Interviewer: What is the target?

Designer: TsaE, a bacterial protein involved in making the tRNA modification threonylcarbamoyladenosine.

Interviewer: The target sequence is MLTKNEEGTQNFAKELWQQYEKYYGLKSIIFALQGEMGAGKTQFTKGLAKAMGIEELVTSPTFAIENEYEDHKNKLYHFDAWRLEDSKEFESLGFPLLIKNKSVISIEWADRVADVIREFDDEAIVIWVNIKFCKDESQRIINWGVTK

The starting minibinder is GKFNPNNLMLIIVNGTSTFILPDLDDPEKLLIRVIDADGSQKEDIKVPANILIDELLEKIEEALEEFRKKGLVSEEDKEDILKLFEEEFKKMQ

Modelled complex:
Amino acid sequence: MLTKNEEGTQNFAKELWQQYEKYYGLKSIIFALQGEMGAGKTQFTKGLAKAMGIEELVTSPTFAIENEYEDHKNKLYHFDAWRLEDSKEFESLGFPLLIKNKSVISIEWADRVADVIREFDDEAIVIWVNIKFCKDESQRIINWGVTK
Amino acid sequence: GKFNPNNLMLIIVNGTSTFILPDLDDPEKLLIRVIDADGSQKEDIKVPANILIDELLEKIEEALEEFRKKGLVSEEDKEDILKLFEEEFKKMQ
């Protein structure tokens, strides 16, 4: 059962997907997620997968670093940069190839690999999302924007 | 001061989501969207992308007041949402 904040965070992901899905197949779409542990980064990715019609179970890839989810039509790549020691390790995991393949990518702890992500600002739509706790558990503040 | 359209935001209070979104069909516009928890009810207002922050807060209040009139958000939650937007806009200056 989802709390109201979890549902709201998933609905936000659905709203963003509706705005940017027209670019799927034309450019890579990167959801670069920031926020403290437990703030809602994985909930965002769950909502994104649902909006894409993907029914597989979404779990945080903190230890695996990368998960993939798909249906007949759509595929979502899900990274967690928390455990990476060097942002160049992220690049060697095949991120540039995913960009060339015009993929949809969700990255938790994306600030840790921001330098790598910025290398592709001209080739991808990068949507930075910062999810913040408030003192009141019923509240969230999410700041977001698209880099140029 | 003017709102920076590169710093978009969402505030969630008790399941009510208040968005500042780009209007993807008109780069000179922003969309203020208030949505209830299950997404079934919404209130939209379009504003200029170069809007002043004080005017943006007034438009957010307008959208929230329409929600409140329909019983979809409490007066307390509306006031909490507005205060959070005001605080966040101060950080952007």

Where is the site?

Designer: The binder's first strand pairs with the target strand running through Arg140, Ile142 and Trp144, while its sheet covers the target helix bearing Gly8, Phe12 and Glu15. All structures and changes in binding are computed, with no measurement to confirm them.

Interviewer: What do the binder mutations L10A and I35L do together?

Designer: Leu10 packs against target Phe12 and Ile142, while Ile35 grazes Glu15. The pair is predicted to improve binding greatly and becomes the working design. Ala10 keeps the Phe12 contact and a backbone hydrogen bond to Ile142, and Leu35 lightly touches target Asn11 and Glu15. A smaller residue 10 may let the sheet settle closer, but neither mutation is isolated.

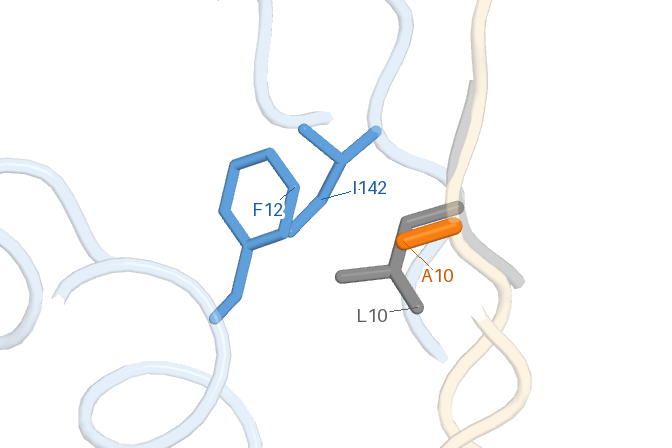
L10A beside target Phe12 and Ile142, with the old side chain gray, the new one orange and target residues blue. Throughout, dashed lines are the polar contacts of just the one model drawn; some don't hold up in repeat predictions, and the text doesn't count them.

Interviewer: And L8M with A10Q?

Designer: Leu8 packs on target Trp144 and pairs with its backbone; Ala10 rests on Phe12. Computed binding goes down sharply, and no reliable pose emerges. Glutamine may be too large and polar here, though methionine could also be responsible.

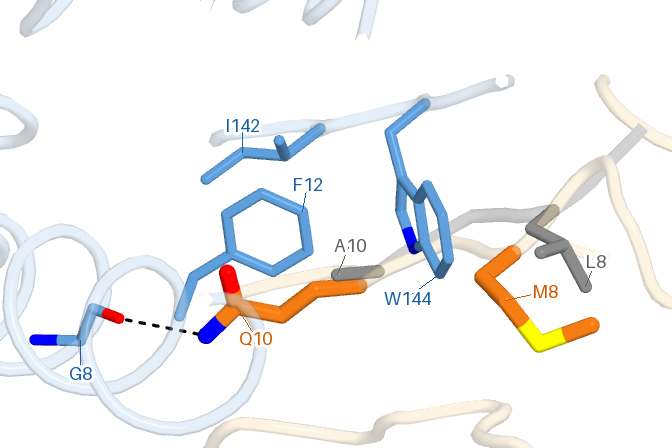
L8M and A10Q with target Gly8, Phe12, Ile142 and Trp144.

Interviewer: What about P22N?

Designer: Pro22, in the second strand, lies against target Gln19 and hydrogen-bonds to it through the backbone. Predicted binding is essentially unchanged, so proline stays. Asparagine loses the packing but keeps the bond, suggesting the ring matters little.

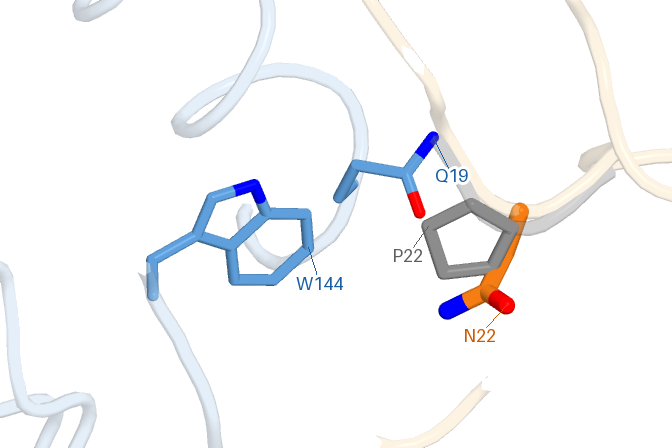
P22N near target Gln19 and Trp144.

Interviewer: How does L35E fare?

Designer: Leu35, in the third strand, brushes target Asn11 and Glu15. This mutation is expected to reduce affinity. It places a negative charge beside Glu15, and the two probably repel.

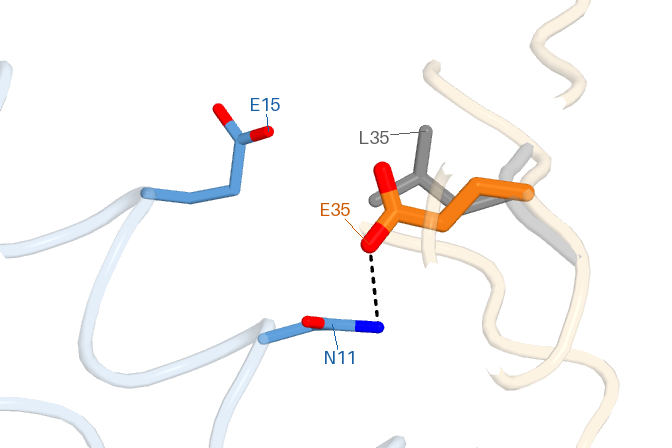
L35E beside target Asn11 and Glu15.

Interviewer: And L35H together with G39D?

Designer: Besides Leu35's light contacts, loop residue Gly39 just reaches target Asn11. Computed binding goes down. His35 grazes Glu15, and Asp39 forms a salt bridge with target Lys14. Perhaps position 35 prefers a nonpolar residue, or the loop needs glycine's flexibility; either way, a new salt bridge guarantees no gain.

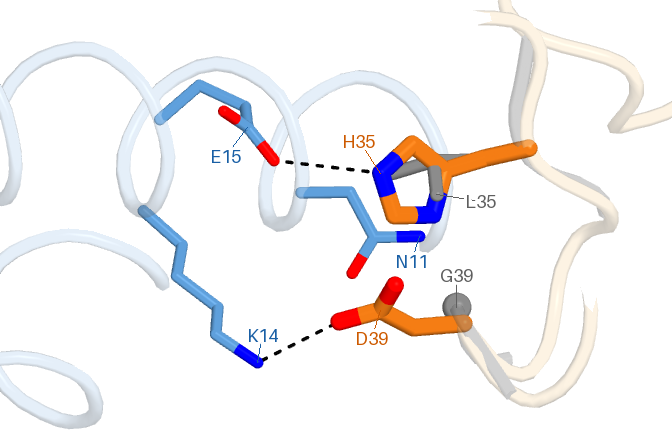
L35H and G39D with target Asn11, Lys14 and Glu15.

Interviewer: What happens with A10M and A37K?

Designer: Ala10 sits on target Phe12, while Ala37 packs against Lys4 and makes a backbone hydrogen bond to Asn11. Together they are predicted to impair binding severely. Met10 adds packing on Ile142, but Lys37 loses both of alanine's interactions, and binder contacts with target Asn5 disappear. Crowding at position 10 would fit the earlier mutants, although lysine may share the blame.

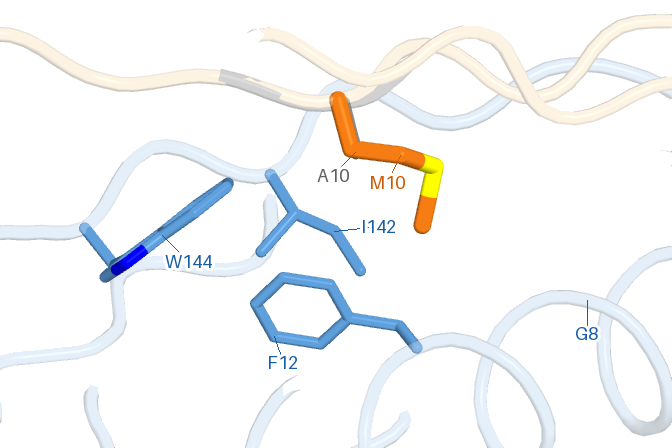
A10M among target Gly8, Phe12, Ile142 and Trp144.

Interviewer: What of V73I with E75K?

Designer: Val73, in a loop, and Glu75, in the second helix, have no lasting target contact. Expected affinity holds about level, and neither mutation is kept. The replacements also lack steady contacts, which probably explains it.

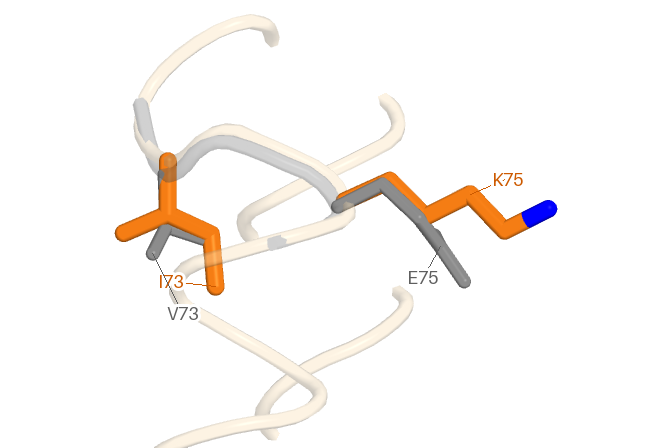
V73I and E75K, with no target residue close enough to draw.

Interviewer: What does R33E do?

Designer: Arg33, in the third strand, forms a salt bridge with target Glu15. The reversal is predicted to impair binding. Attraction presumably becomes repulsion, echoing glutamate at position 35.

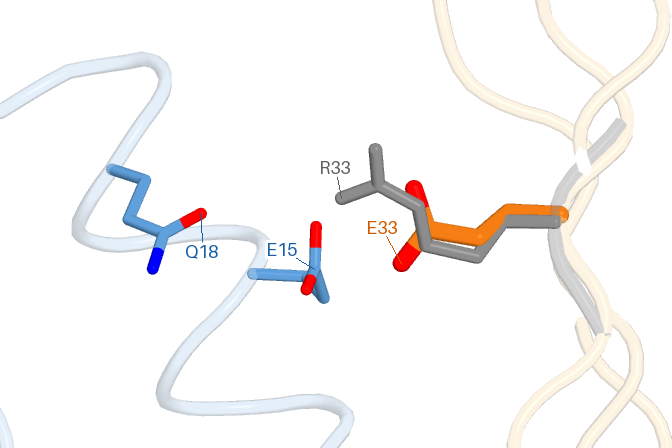
R33E near target Glu15 and Gln18.

Interviewer: And I20N?

Designer: Ile20, in the second strand, has only a glancing contact with target Trp144. Computed binding goes down steeply, with no dependable pose. So faint a contact doesn't explain that; isoleucine may support the binder's own fold.

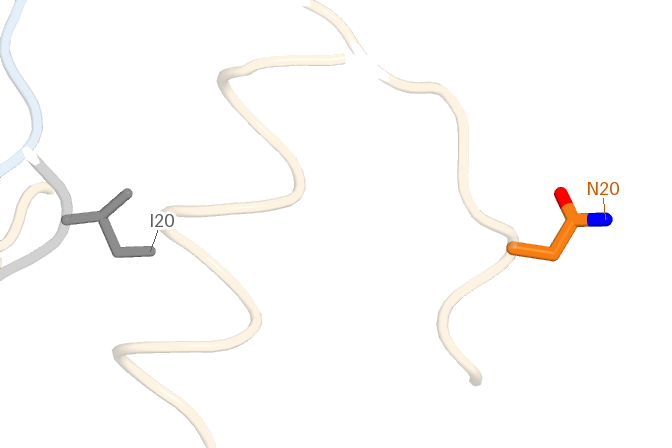
I20N laid onto the working design's pose, with no target residue close enough to draw.

Interviewer: How about L8V?

Designer: Leu8 meets target Trp144 through both backbone and side chain. The mutant is expected to reduce affinity greatly. Valine keeps both interactions, though packing on target Asn5 and Asn11 is lost elsewhere. Leucine's reach and shape may seat the strand better, but the local contacts don't settle it.

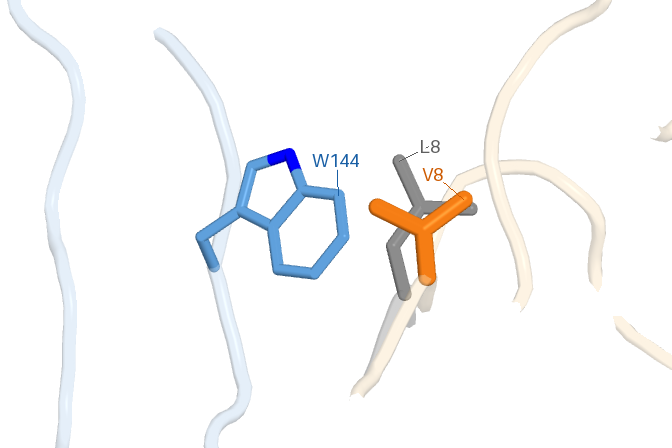
L8V against target Trp144.

Interviewer: What comes of F19W?

Designer: Phe19, in the second strand, packs on target Asn11, Phe12 and Glu15. Computed binding goes down by a wide margin. Tryptophan keeps those neighbours and reaches Trp144, but binder Leu21 loses its packing on Glu15 and Pro22 its bond to Gln19. The larger ring probably displaces the strand.

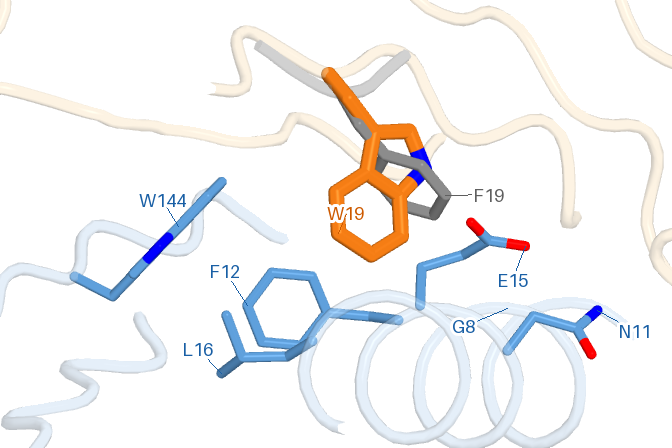
F19W among target Gly8, Asn11, Phe12, Glu15, Leu16 and Trp144.

Interviewer: And I12D with D36Q?

Designer: Ile12 packs on target Asn5, Gly8 and Arg140, pairing with Arg140's backbone; Asp36 skims Asn11. The pair is predicted to impair binding heavily. Asp12 keeps the backbone bond but trades that packing for Phe12, while Gln36 still skims Asn11. Burying a charge is the likelier cause, though it isn't isolated.

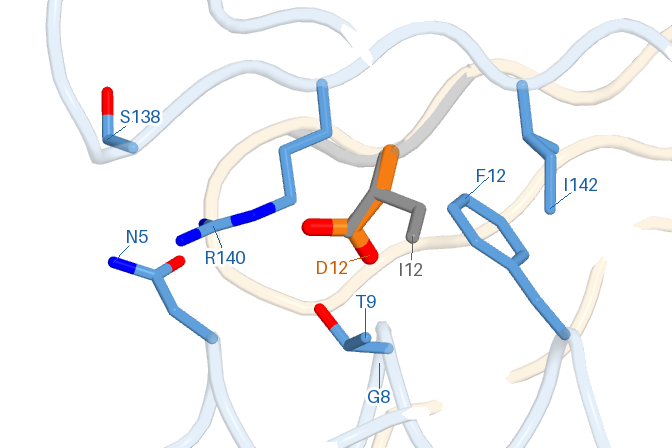
I12D with nearby target residues including Asn5, Gly8, Phe12 and Arg140.

Interviewer: What does M9Q bring?

Designer: Met9, in the first strand, lightly touches target Ile142, Asn143 and Trp144. Computed binding goes up, and glutamine joins the working design. Its own contacts stay light, but binder Ala10 now packs on Ile142, and backbone hydrogen bonds link binder Asn14 to Ser138 and Ile20 to Trp144. The benefit may come indirectly, from better-seated strands.

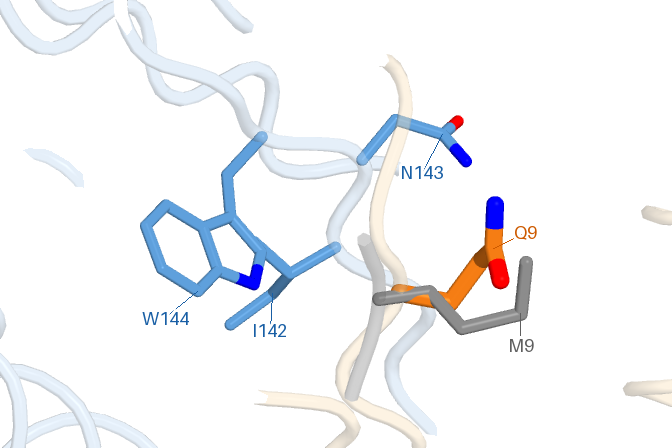
M9Q beside target Ile142, Asn143 and Trp144.

Interviewer: What about F19Y with E88R?

Designer: Phe19 lies on the target helix. Glu88, in the binder's second helix, forms a salt bridge with target Lys132, hydrogen-bonds to Asn143 and packs on Ile141. The combination is expected to reduce affinity sharply. Tyr19 bonds to Phe12's backbone but leaves Asn11; Arg88 loses the Asn143 bond and brings positive charge beside Lys132. Repulsion, crowding at position 19, or both could be responsible.

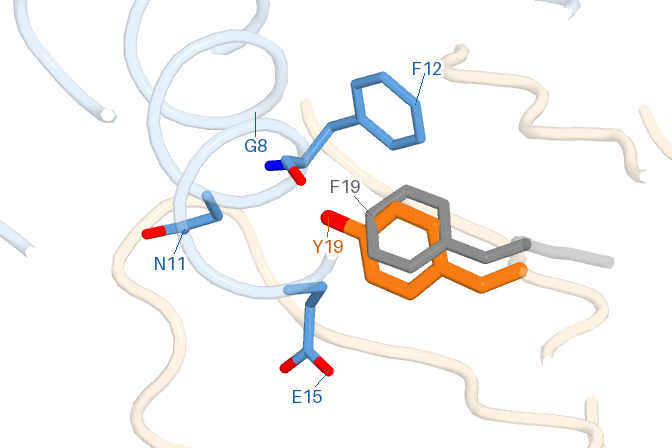
F19Y among target Gly8, Asn11, Phe12 and Glu15.

Interviewer: And K78A?

Designer: Lys78, also in the second helix, makes no steady target contact. Computed binding hardly moves, so lysine stays. Alanine makes none either, suggesting this position contributes little.

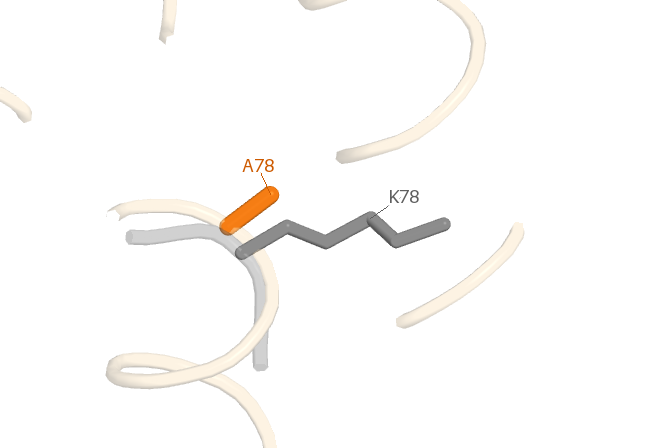
K78A, with no target residue close enough to draw.

Interviewer: How does L21Q turn out?

Designer: Leu21, in the second strand, packs against target Trp144. The mutation is predicted to impair binding strongly. Glutamine hydrogen-bonds to target Glu15 and Gln19, but the Trp144 packing goes, as does binder Ile20's bond there. The polar contacts apparently cannot replace hydrophobic cover of that ring.

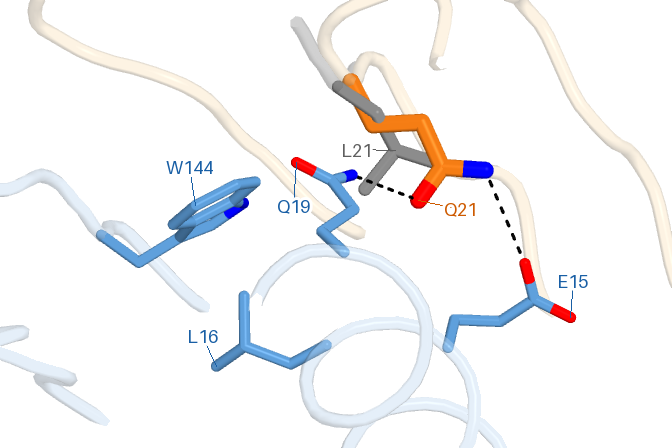
L21Q among target Glu15, Leu16, Gln19 and Trp144.

Interviewer: What happens with S17V?

Designer: Ser17, in the second strand, only grazes target Gly8. This mutation is expected to enhance affinity and enters the working design. Valine packs on Gly8 and Phe12, while binder Leu24 gains target Tyr20 and Lys22. Valine suits strands and probably fills the space left by glycine's lack of a side chain.

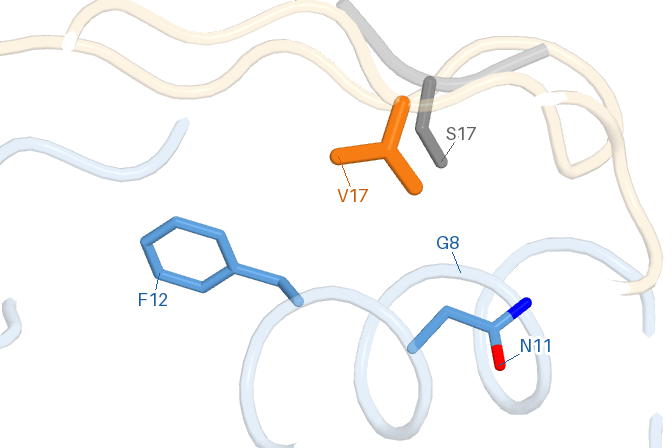
S17V near target Gly8, Asn11 and Phe12.

Interviewer: And L8P?

Designer: Leu8 still packs on target Trp144 and pairs with its backbone. Computed binding goes down drastically. Proline retains the packing but loses the hydrogen bond, as it has no amide hydrogen to donate. That likely frays the pairing, although the valine mutant suggests leucine's shape matters too.

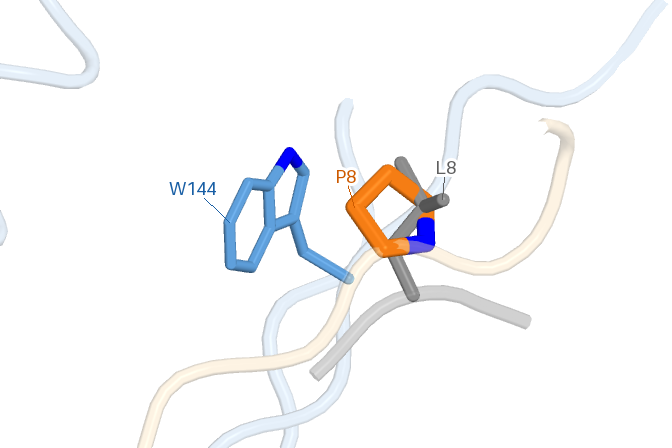
L8P against target Trp144.

Interviewer: Which design is best overall?

Designer: The one carrying M9Q, L10A, S17V and I35L. It is predicted to improve binding greatly over the start, with a confidently modelled interface.

Its sequence is GKFNPNNLQAIIVNGTVTFILPDLDDPEKLLIRVLDADGSQKEDIKVPANILIDELLEKIEEALEEFRKKGLVSEEDKEDILKLFEEEFKKMQ

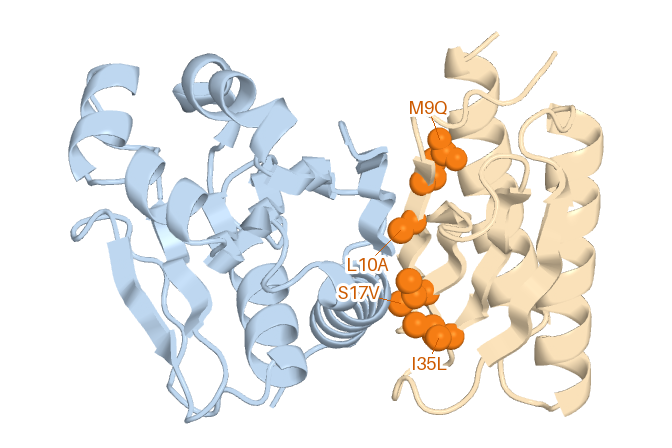
The whole final complex, with the target pale blue, the binder pale orange and side chains that differ from the start as orange spheres.

Interviewer: So what does this target want from a binder?

Designer: The predictions favor an unbroken strand pairing, with binder residues 8, 10, 12 and 14 bonded to the backbone of target Trp144, Ile142, Arg140 and Ser138. They favor closely fitted nonpolar side chains: Leu8 and Leu21 on Trp144, and Ile12, Val17, Phe19 and probably a small Ala10 over the Gly8 and Phe12 patch. Glutamine is preferred to methionine at position 9, and Ile20 should stay despite its slight contact.

Around the rim, they favor Arg33 and a neutral Leu35 by target Glu15, and probably Glu88 by Lys132. They argue against acids near Glu15, bigger rings at position 19, valine or proline at position 8, and giving up hydrophobic packing for new polar contacts.